# An antibody Fv against a Cro/C1-type helix-turn-helix protein

The starting design is an antibody Fv modelled against a largely helical surface of its target, a Cro/C1-type HTH DNA-binding domain-containing protein.

Target sequence: MGDLNRKICDYVATEWIGETQAKTEFALNHNIDEKTARRIYNDKNYTITLYTLNKICEARNIKLSEFFKLLDL

Starting design: VH: QVQLLQSGAELVRPGSSVKISCKASGYTFADFVIHWVKQRPGQGLEWIGQIYPRTDSDHYNGNFRDKATLTADKSSSTAYMHLSSLTSEDSAVYFCARRADGDKAFKYWGQGTLVTVSA VL: DIQMTQSPASLSVSVGETVTITCRASENIQEYLIWYQQKQGKSPQLLVYAVDNLADGVPSRFSGSGSGTQYSLKINSLQSEDFGSYYCQHSYSFPQTFGAGTKLEIK

Computed backbone of the complex, before any changes:
Amino acid sequence: MGDLNRKICDYVATEWIGETQAKTEFALNHNIDEKTARRIYNDKNYTITLYTLNKICEARNIKLSEFFKLLDL
Amino acid sequence: QVQLLQSGAELVRPGSSVKISCKASGYTFADFVIHWVKQRPGQGLEWIGQIYPRTDSDHYNGNFRDKATLTADKSSSTAYMHLSSLTSEDSAVYFCARRADGDKAFKYWGQGTLVTVSA
Amino acid sequence: DIQMTQSPASLSVSVGETVTITCRASENIQEYLIWYQQKQGKSPQLLVYAVDNLADGVPSRFSGSGSGTQYSLKINSLQSEDFGSYYCQHSYSFPQTFGAGTKLEIK
Repeated sequence: MGDLNRKICDYVATEWIGETQAKTEFALNHNIDEKTARRIYNDKNYTITLYTLNKICEARNIKLSEFFKLLDL
Repeated sequence: QVQLLQSGAELVRPGSSVKISCKASGYTFADFVIHWVKQRPGQGLEWIGQIYPRTDSDHYNGNFRDKATLTADKSSSTAYMHLSSLTSEDSAVYFCARRADGDKAFKYWGQGTLVTVSA
Repeated sequence: DIQMTQSPASLSVSVGETVTITCRASENIQEYLIWYQQKQGKSPQLLVYAVDNLADGVPSRFSGSGSGTQYSLKINSLQSEDFGSYYCQHSYSFPQTFGAGTKLEIK
């Protein structure tokens, strides 16, 4: 398992989606499909692409470099 | 009713290790991150790190990266913290905690586990 | 890491007085600010979340405020049960960090 990939996906899952938030709402607000949001949250084997991560960050008005600073990476 | 029940106090020698447990009940264990917090006697709170039981992913405060190892056992709804190479600086109360629904605040706390490292 | 500078470190005050505890973050934490109360020998208890929302069962004499890097907890008309330690925490980024605490003692 790519440790970096899970740290990214889990940060989005726990800090942005939230443990109880509806994944369809997150997907709509971040310009990704609902299946992708569900995979980020639930699928430990899902590998996020830079394209998908960038769309999420753009929706939050955060540069990719700022995102990695939030993760302490 | 969410509850976090920790293992009992430990009296250990320098250089040894200890494993503290945090048994969760009243919610779906896999859905919430378990956080760990250190409090030295008469001092403040320090975040150690977290474990996400759904994915077994962990994050550590850099100060604890070589000290603590966090794990979770979904079948028993129990999180564990392993502390290695113990010194007197590790003598503290250790808490597990879970966030509130829909907020990042630690609403649920274990009762604390006192670890005393004594020569 | 974001440092949380909490002041004062201690206060000696009488029942009925009003106190303000402050917490300064070294960077903008975008209102991800939380307050805890801790009685001696007990676990921390959530007091205020998201700057100004009182946790369940917390009396209205407590109030939180602030934005950006500057935050405060105010306790009006102190009661005997309010003595103890108070901690702020940010949850904006990793690592999450706490202020050093404020010990509130009976004068």

Every structure here is predicted, and every binding outcome is inferred from those structures rather than measured. Binder residues are labelled heavy or light and are numbered sequentially along each chain, not by an antibody scheme.

The heavy chain lies along the target helix that carries R6, D10, T14 and E15. CDR-H2 covers the first three and reaches target Y41, while CDR-H1 rests on target T14 and E19. From CDR-H3, heavy R99 and K104 both form salt bridges with target E15. In CDR-L3, light Y92, S93 and F94 gather around target Y11, L70 and L71. Each trial mutates the template, meaning the best design so far, which at first is the starting design.

## The leucine patch and nearby charges

Trial 1 makes light S93I in CDR-L3, where the serine lies against target L70. Predicted affinity for the target is reduced after this mutation, and the template stays. The variant has no reliably modelled pose, so its contacts are unknown. Isoleucine might seem a natural partner for leucine, but its branched side chain may need more room than this site offers.

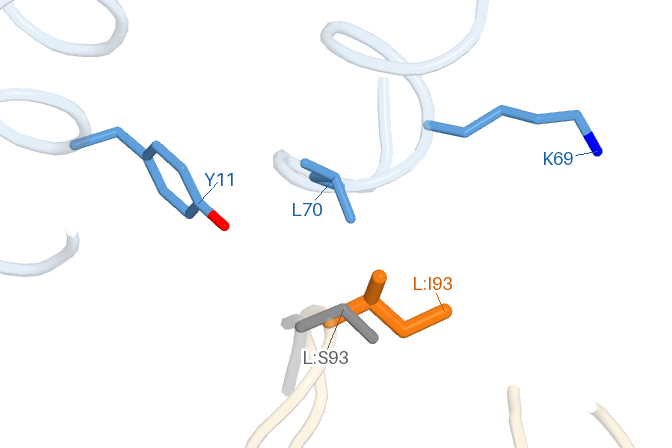
Light S93I is shown near target Y11, K69 and L70, with the old side chain in gray, the new one in orange and target residues in blue. Here and below, any dashes link polar atoms that lie close in one sampled model; a bond that most other predictions lack is treated as absent in the text.

Trial 2 makes heavy H59E in CDR-H2, replacing a histidine that rests on target K7. When it is introduced into the template, predicted binding is weakened, and the mutation is dropped. No dependable pose emerges. A glutamate could in principle pair with the lysine, but an exposed salt bridge may not repay the loss of the ring's packing.

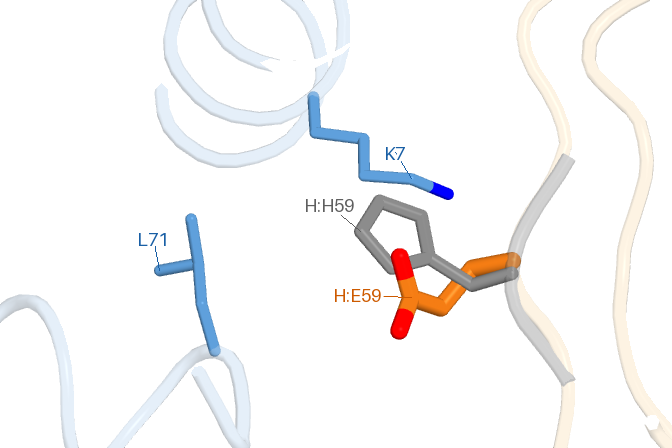
Heavy H59E is overlaid on the template's pose beside target K7 and L71.

Trial 3 makes heavy R99Q in CDR-H3, where the arginine forms a salt bridge with target E15. This mutation probably impairs binding severely, according to the prediction, so the arginine stays. The variant cannot be placed with confidence. Glutamine is shorter and neutral, which suggests that target E15 needs the charge or reach of arginine even with heavy K104 nearby.

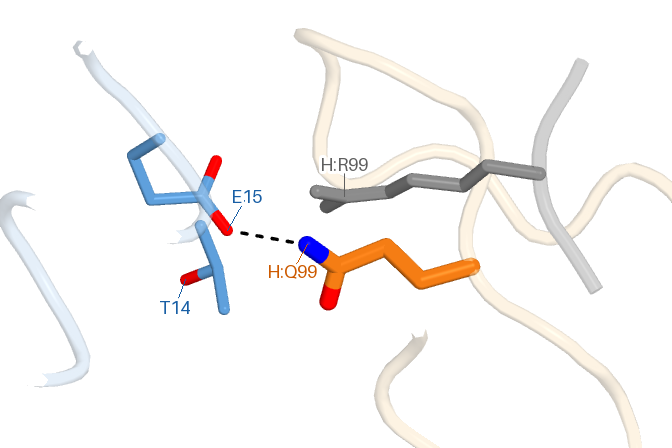
Heavy R99Q is shown with target T14 and E15.

## CDR-H1 and CDR-H2 along the target helix

Trial 4 makes heavy F32W+D58W. The phenylalanine contacts target E19, and the aspartate's backbone hydrogen-bonds to target K7. In silico, the pair should lower affinity greatly, and it is discarded. The modelled complex is too uncertain to show new contacts. Two bulky indole rings may crowd the interface or reshape the loops, though either could be responsible.

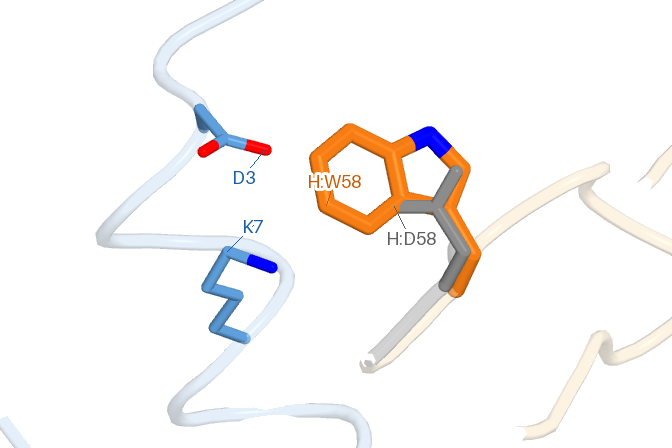
Heavy D58W is overlaid on the template's pose near target D3 and K7.

Trial 5 makes heavy R54S+H59A, replacing side chains that lie against target Y41 and K7, respectively. As a result, much of the predicted affinity is lost, and the template is unchanged. There is no trustworthy pose to inspect. Shortening both residues plausibly removes support from both sides of CDR-H2, but their separate costs are unknown.

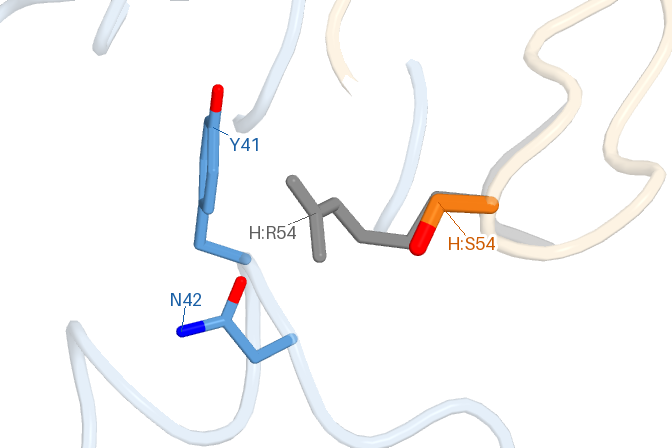
Heavy R54S is overlaid on the template's pose beside target Y41 and N42.

Trial 6 makes heavy F32I+T55N+S57I. Heavy F32 touches target E19, heavy T55 touches target R6, and heavy T55 and S57 each pack against and hydrogen-bond to target D10. Once these mutations are introduced, the modelled interaction weakens sharply, and none is kept. The binder's position is unresolved. Losing both hydroxyls around target D10 is a reasonable explanation, although heavy F32I may contribute.

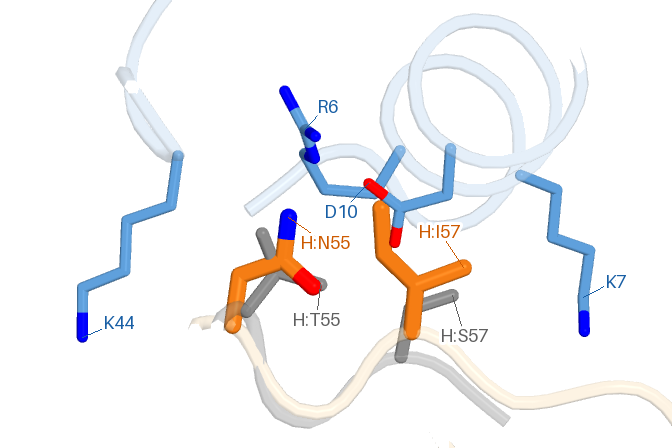
Heavy T55N+S57I is overlaid on the template's pose among target R6, K7, D10 and K44.

Trial 7 makes heavy Y52D, replacing a ring that lies across target D10 and T14. Computed affinity after this mutation is greatly reduced, so the tyrosine remains. New contacts cannot be assigned. Aspartate likely gives up the ring's packing while bringing a negative charge close to target D10.

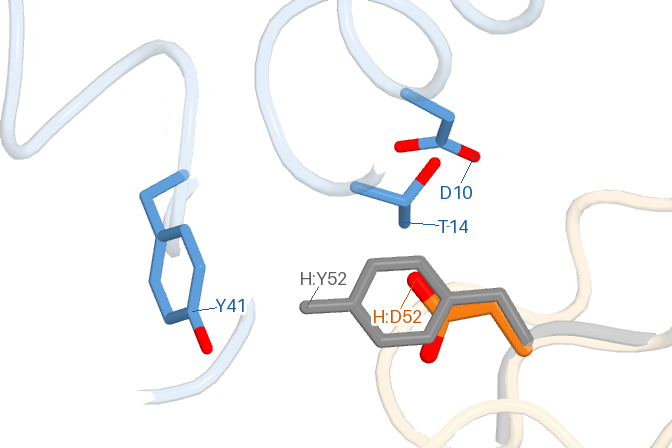
Heavy Y52D is overlaid on the template's pose with target D10, T14 and Y41.

Trial 8 makes heavy Y52K at the same site over target D10 and T14. When lysine enters the template, binding is predicted to be much weaker, and it too is rejected. Again the pose is uncertain. Since both charges fare badly, the missing ring probably matters more than charge pairing with target D10.

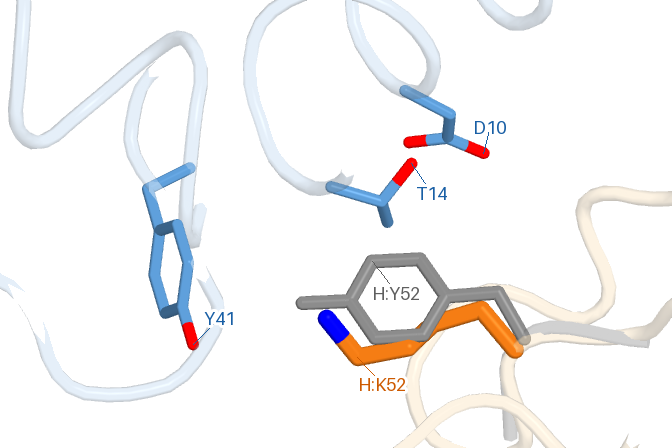
Heavy Y52K is overlaid on the template's pose with target D10, T14 and Y41.

Trial 9 makes heavy F32L+Y52H+G102E. Heavy F32 meets target E19, heavy Y52 covers target D10 and T14, and heavy G102 in CDR-H3 only grazes target T20. The combination is expected to impair binding severely and is set aside. It yields no reliable complex. Histidine may be too small and polar to replace tyrosine, but the other two mutations prevent a firm assignment.

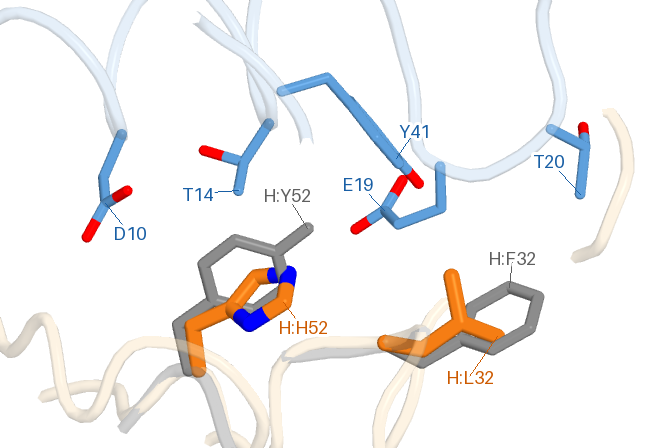
Heavy F32L+Y52H is overlaid on the template's pose near target D10, T14, E19, T20 and Y41.

Trial 10 makes heavy Y52N, exchanging the ring on target D10 and T14 for a neutral amide. In silico, this should lower affinity, though less drastically than aspartate or lysine, and the template stands. Its contacts remain undetermined. The series suggests that losing the ring is costly and that adding a charge costs more.

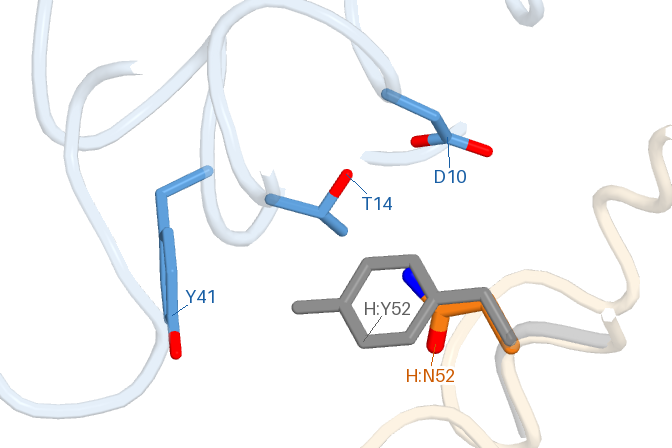
Heavy Y52N is overlaid on the template's pose with target D10, T14 and Y41.

## The light-chain rim

Trial 11 makes light P95E in CDR-L3, where the proline just brushes target D72. As a result, predicted affinity is neither appreciably gained nor lost, and the template keeps proline. The glutamate lies against target D72 and hydrogen-bonds to it through its backbone. Elsewhere, heavy D56 gains a salt bridge with target K44, heavy R54 meets target N42, and light F94 meets target K7. However, heavy T55 and S57 lose their packing against target D10, and heavy D58 loses its bond to target K7. These changes may roughly cancel.

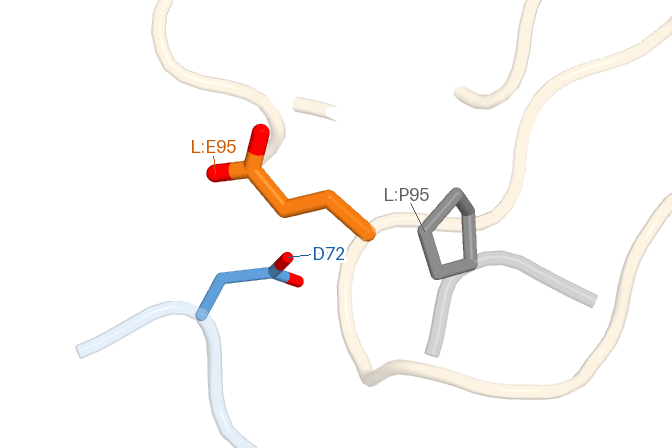
Light P95E is shown beside target D72.

Trial 12 makes light E31K in CDR-L1, at a residue with no lasting target contact. Once it is introduced, the predicted interaction strengthens, and this variant becomes the template. The lysine makes no steady contact either, but neighbouring light Y32 now packs against and hydrogen-bonds to target E19. The effect seems indirect: reversing the charge may let the loop settle nearer that acidic residue.

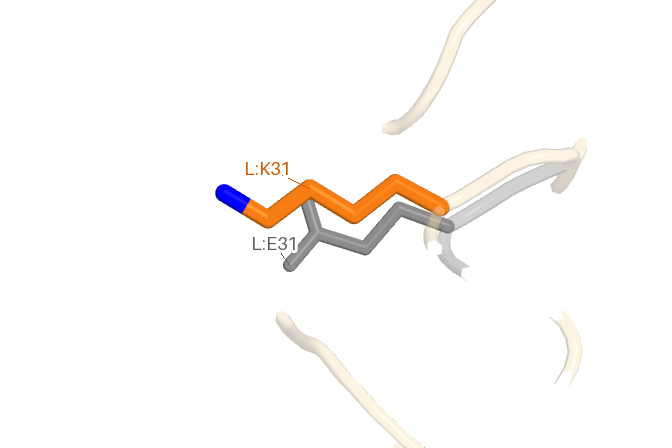
Light E31K is shown with no target residue close enough to be drawn.

## The loops facing target Y41 and R60

Trial 13 makes heavy Y52F+T55R. The tyrosine covers target D10 and T14, while the threonine touches target R6 and D10 and hydrogen-bonds to the latter. Predicted affinity after these mutations is improved, and both join light E31K in the template.

Heavy F52 rests on target T14 and Y41. Heavy R55 forms a salt bridge with target D10, lies against target C9, D10, Y41 and K44, and hydrogen-bonds to the backbones of target I40 and D43, while its own backbone bonds to target R6. Nearby, heavy Q50 gains a hydrogen bond to target T14, as does the backbone of heavy D31 to target Y41. Heavy R54 trades a bond to the backbone of target Y41 for contact with target N42. Phenylalanine likely preserves aromatic packing while the long arginine bridges two target segments, but neither mutation is tested alone.

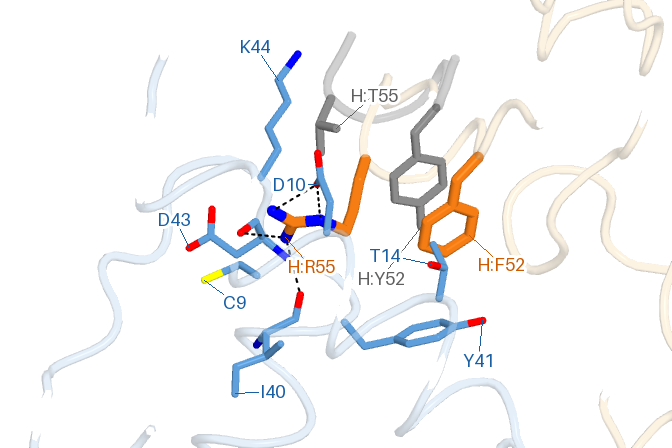
Heavy Y52F+T55R is shown among target C9, D10, T14, I40, Y41, D43 and K44.

Trial 14 makes light Y32F. In the current template, this tyrosine lies against target E19 and hydrogen-bonds to target E19 and R60. By the prediction, the mutation probably impairs binding, so it is not kept. The phenylalanine only skims target E19. Because the two residues differ by just a hydroxyl, its hydrogen bonds appear to hold the ring against the target.

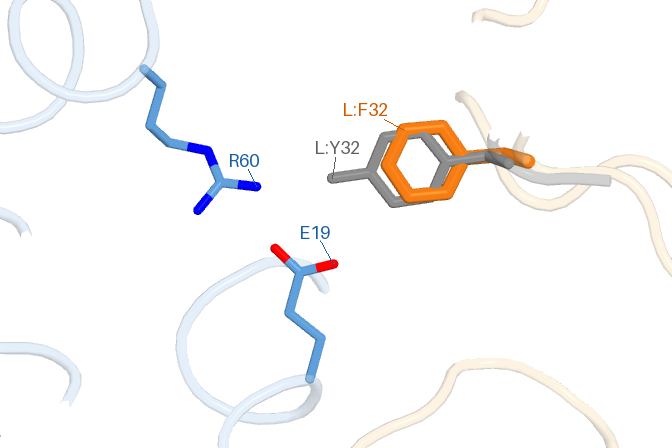
Light Y32F is shown with target E19 and R60.

Trial 15 makes heavy R54H + light Q30R + light S93A. Heavy R54 touches target N42, light Q30 has no steady partner, and light S93 lies against target L70. In silico, the combination should raise affinity, and it becomes the template.

Heavy H54 packs against target Y41 and hydrogen-bonds to its backbone and to target N42. Light R30 bonds to the backbones of target R60 and N61, and light A93 keeps the contact with target L70. In exchange, heavy D31 loses its bond to target Y41, while heavy R55 loses contact with target Y41 and D43 and sits near the like charge of target R6. The new hydrogen bonds plausibly outweigh these costs, although no single mutation can be credited.

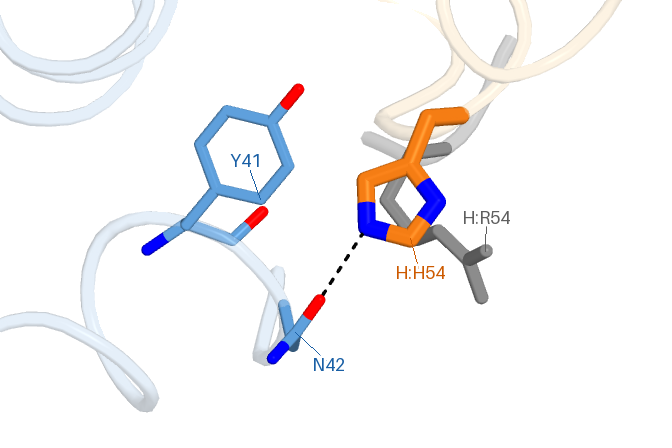
Heavy R54H is shown beside target Y41 and N42.

## The interface as a whole

The best design comes from trial 15 and carries heavy Y52F+R54H+T55R and light Q30R+E31K+S93A. Its interface is confidently modelled, and its predicted binding is far better than that of the starting design.

Final design: VH: QVQLLQSGAELVRPGSSVKISCKASGYTFADFVIHWVKQRPGQGLEWIGQIFPHRDSDHYNGNFRDKATLTADKSSSTAYMHLSSLTSEDSAVYFCARRADGDKAFKYWGQGTLVTVSA VL: DIQMTQSPASLSVSVGETVTITCRASENIRKYLIWYQQKQGKSPQLLVYAVDNLADGVPSRFSGSGSGTQYSLKINSLQSEDFGSYYCQHSYAFPQTFGAGTKLEIK

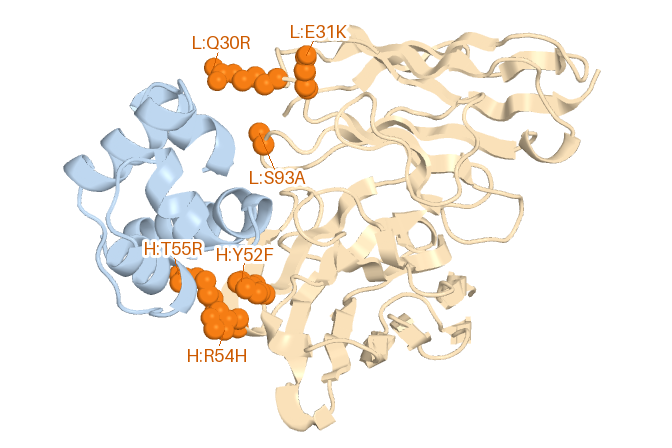
The final complex is shown with the target in pale blue, the binder in pale orange and the side chains that differ from the start as orange spheres.

The predictions favor positive side chains aimed at the acidic residues of the target helix: heavy R99 and K104 at target E15, and heavy R55 at target D10. Over target T14, they favor phenylalanine or tyrosine at heavy 52. At the leucine patch, light Y92 and F94 supply aromatic packing, though neither is varied, and a small residue seems to suit light 93 between them.

Toward the edges, the favored design keeps the hydroxyl of light Y32 for target E19 and R60, with lysine beside it at light 31. Heavy H54 and light R30, tested only together, offer hydrogen bonds to the target backbone. The predictions disfavor charged or small polar residues at heavy 52, glutamine at heavy 99, glutamate at heavy 59 and isoleucine at light 93. Heavy F32 is also prudently left alone, although its replacements appear only in combinations.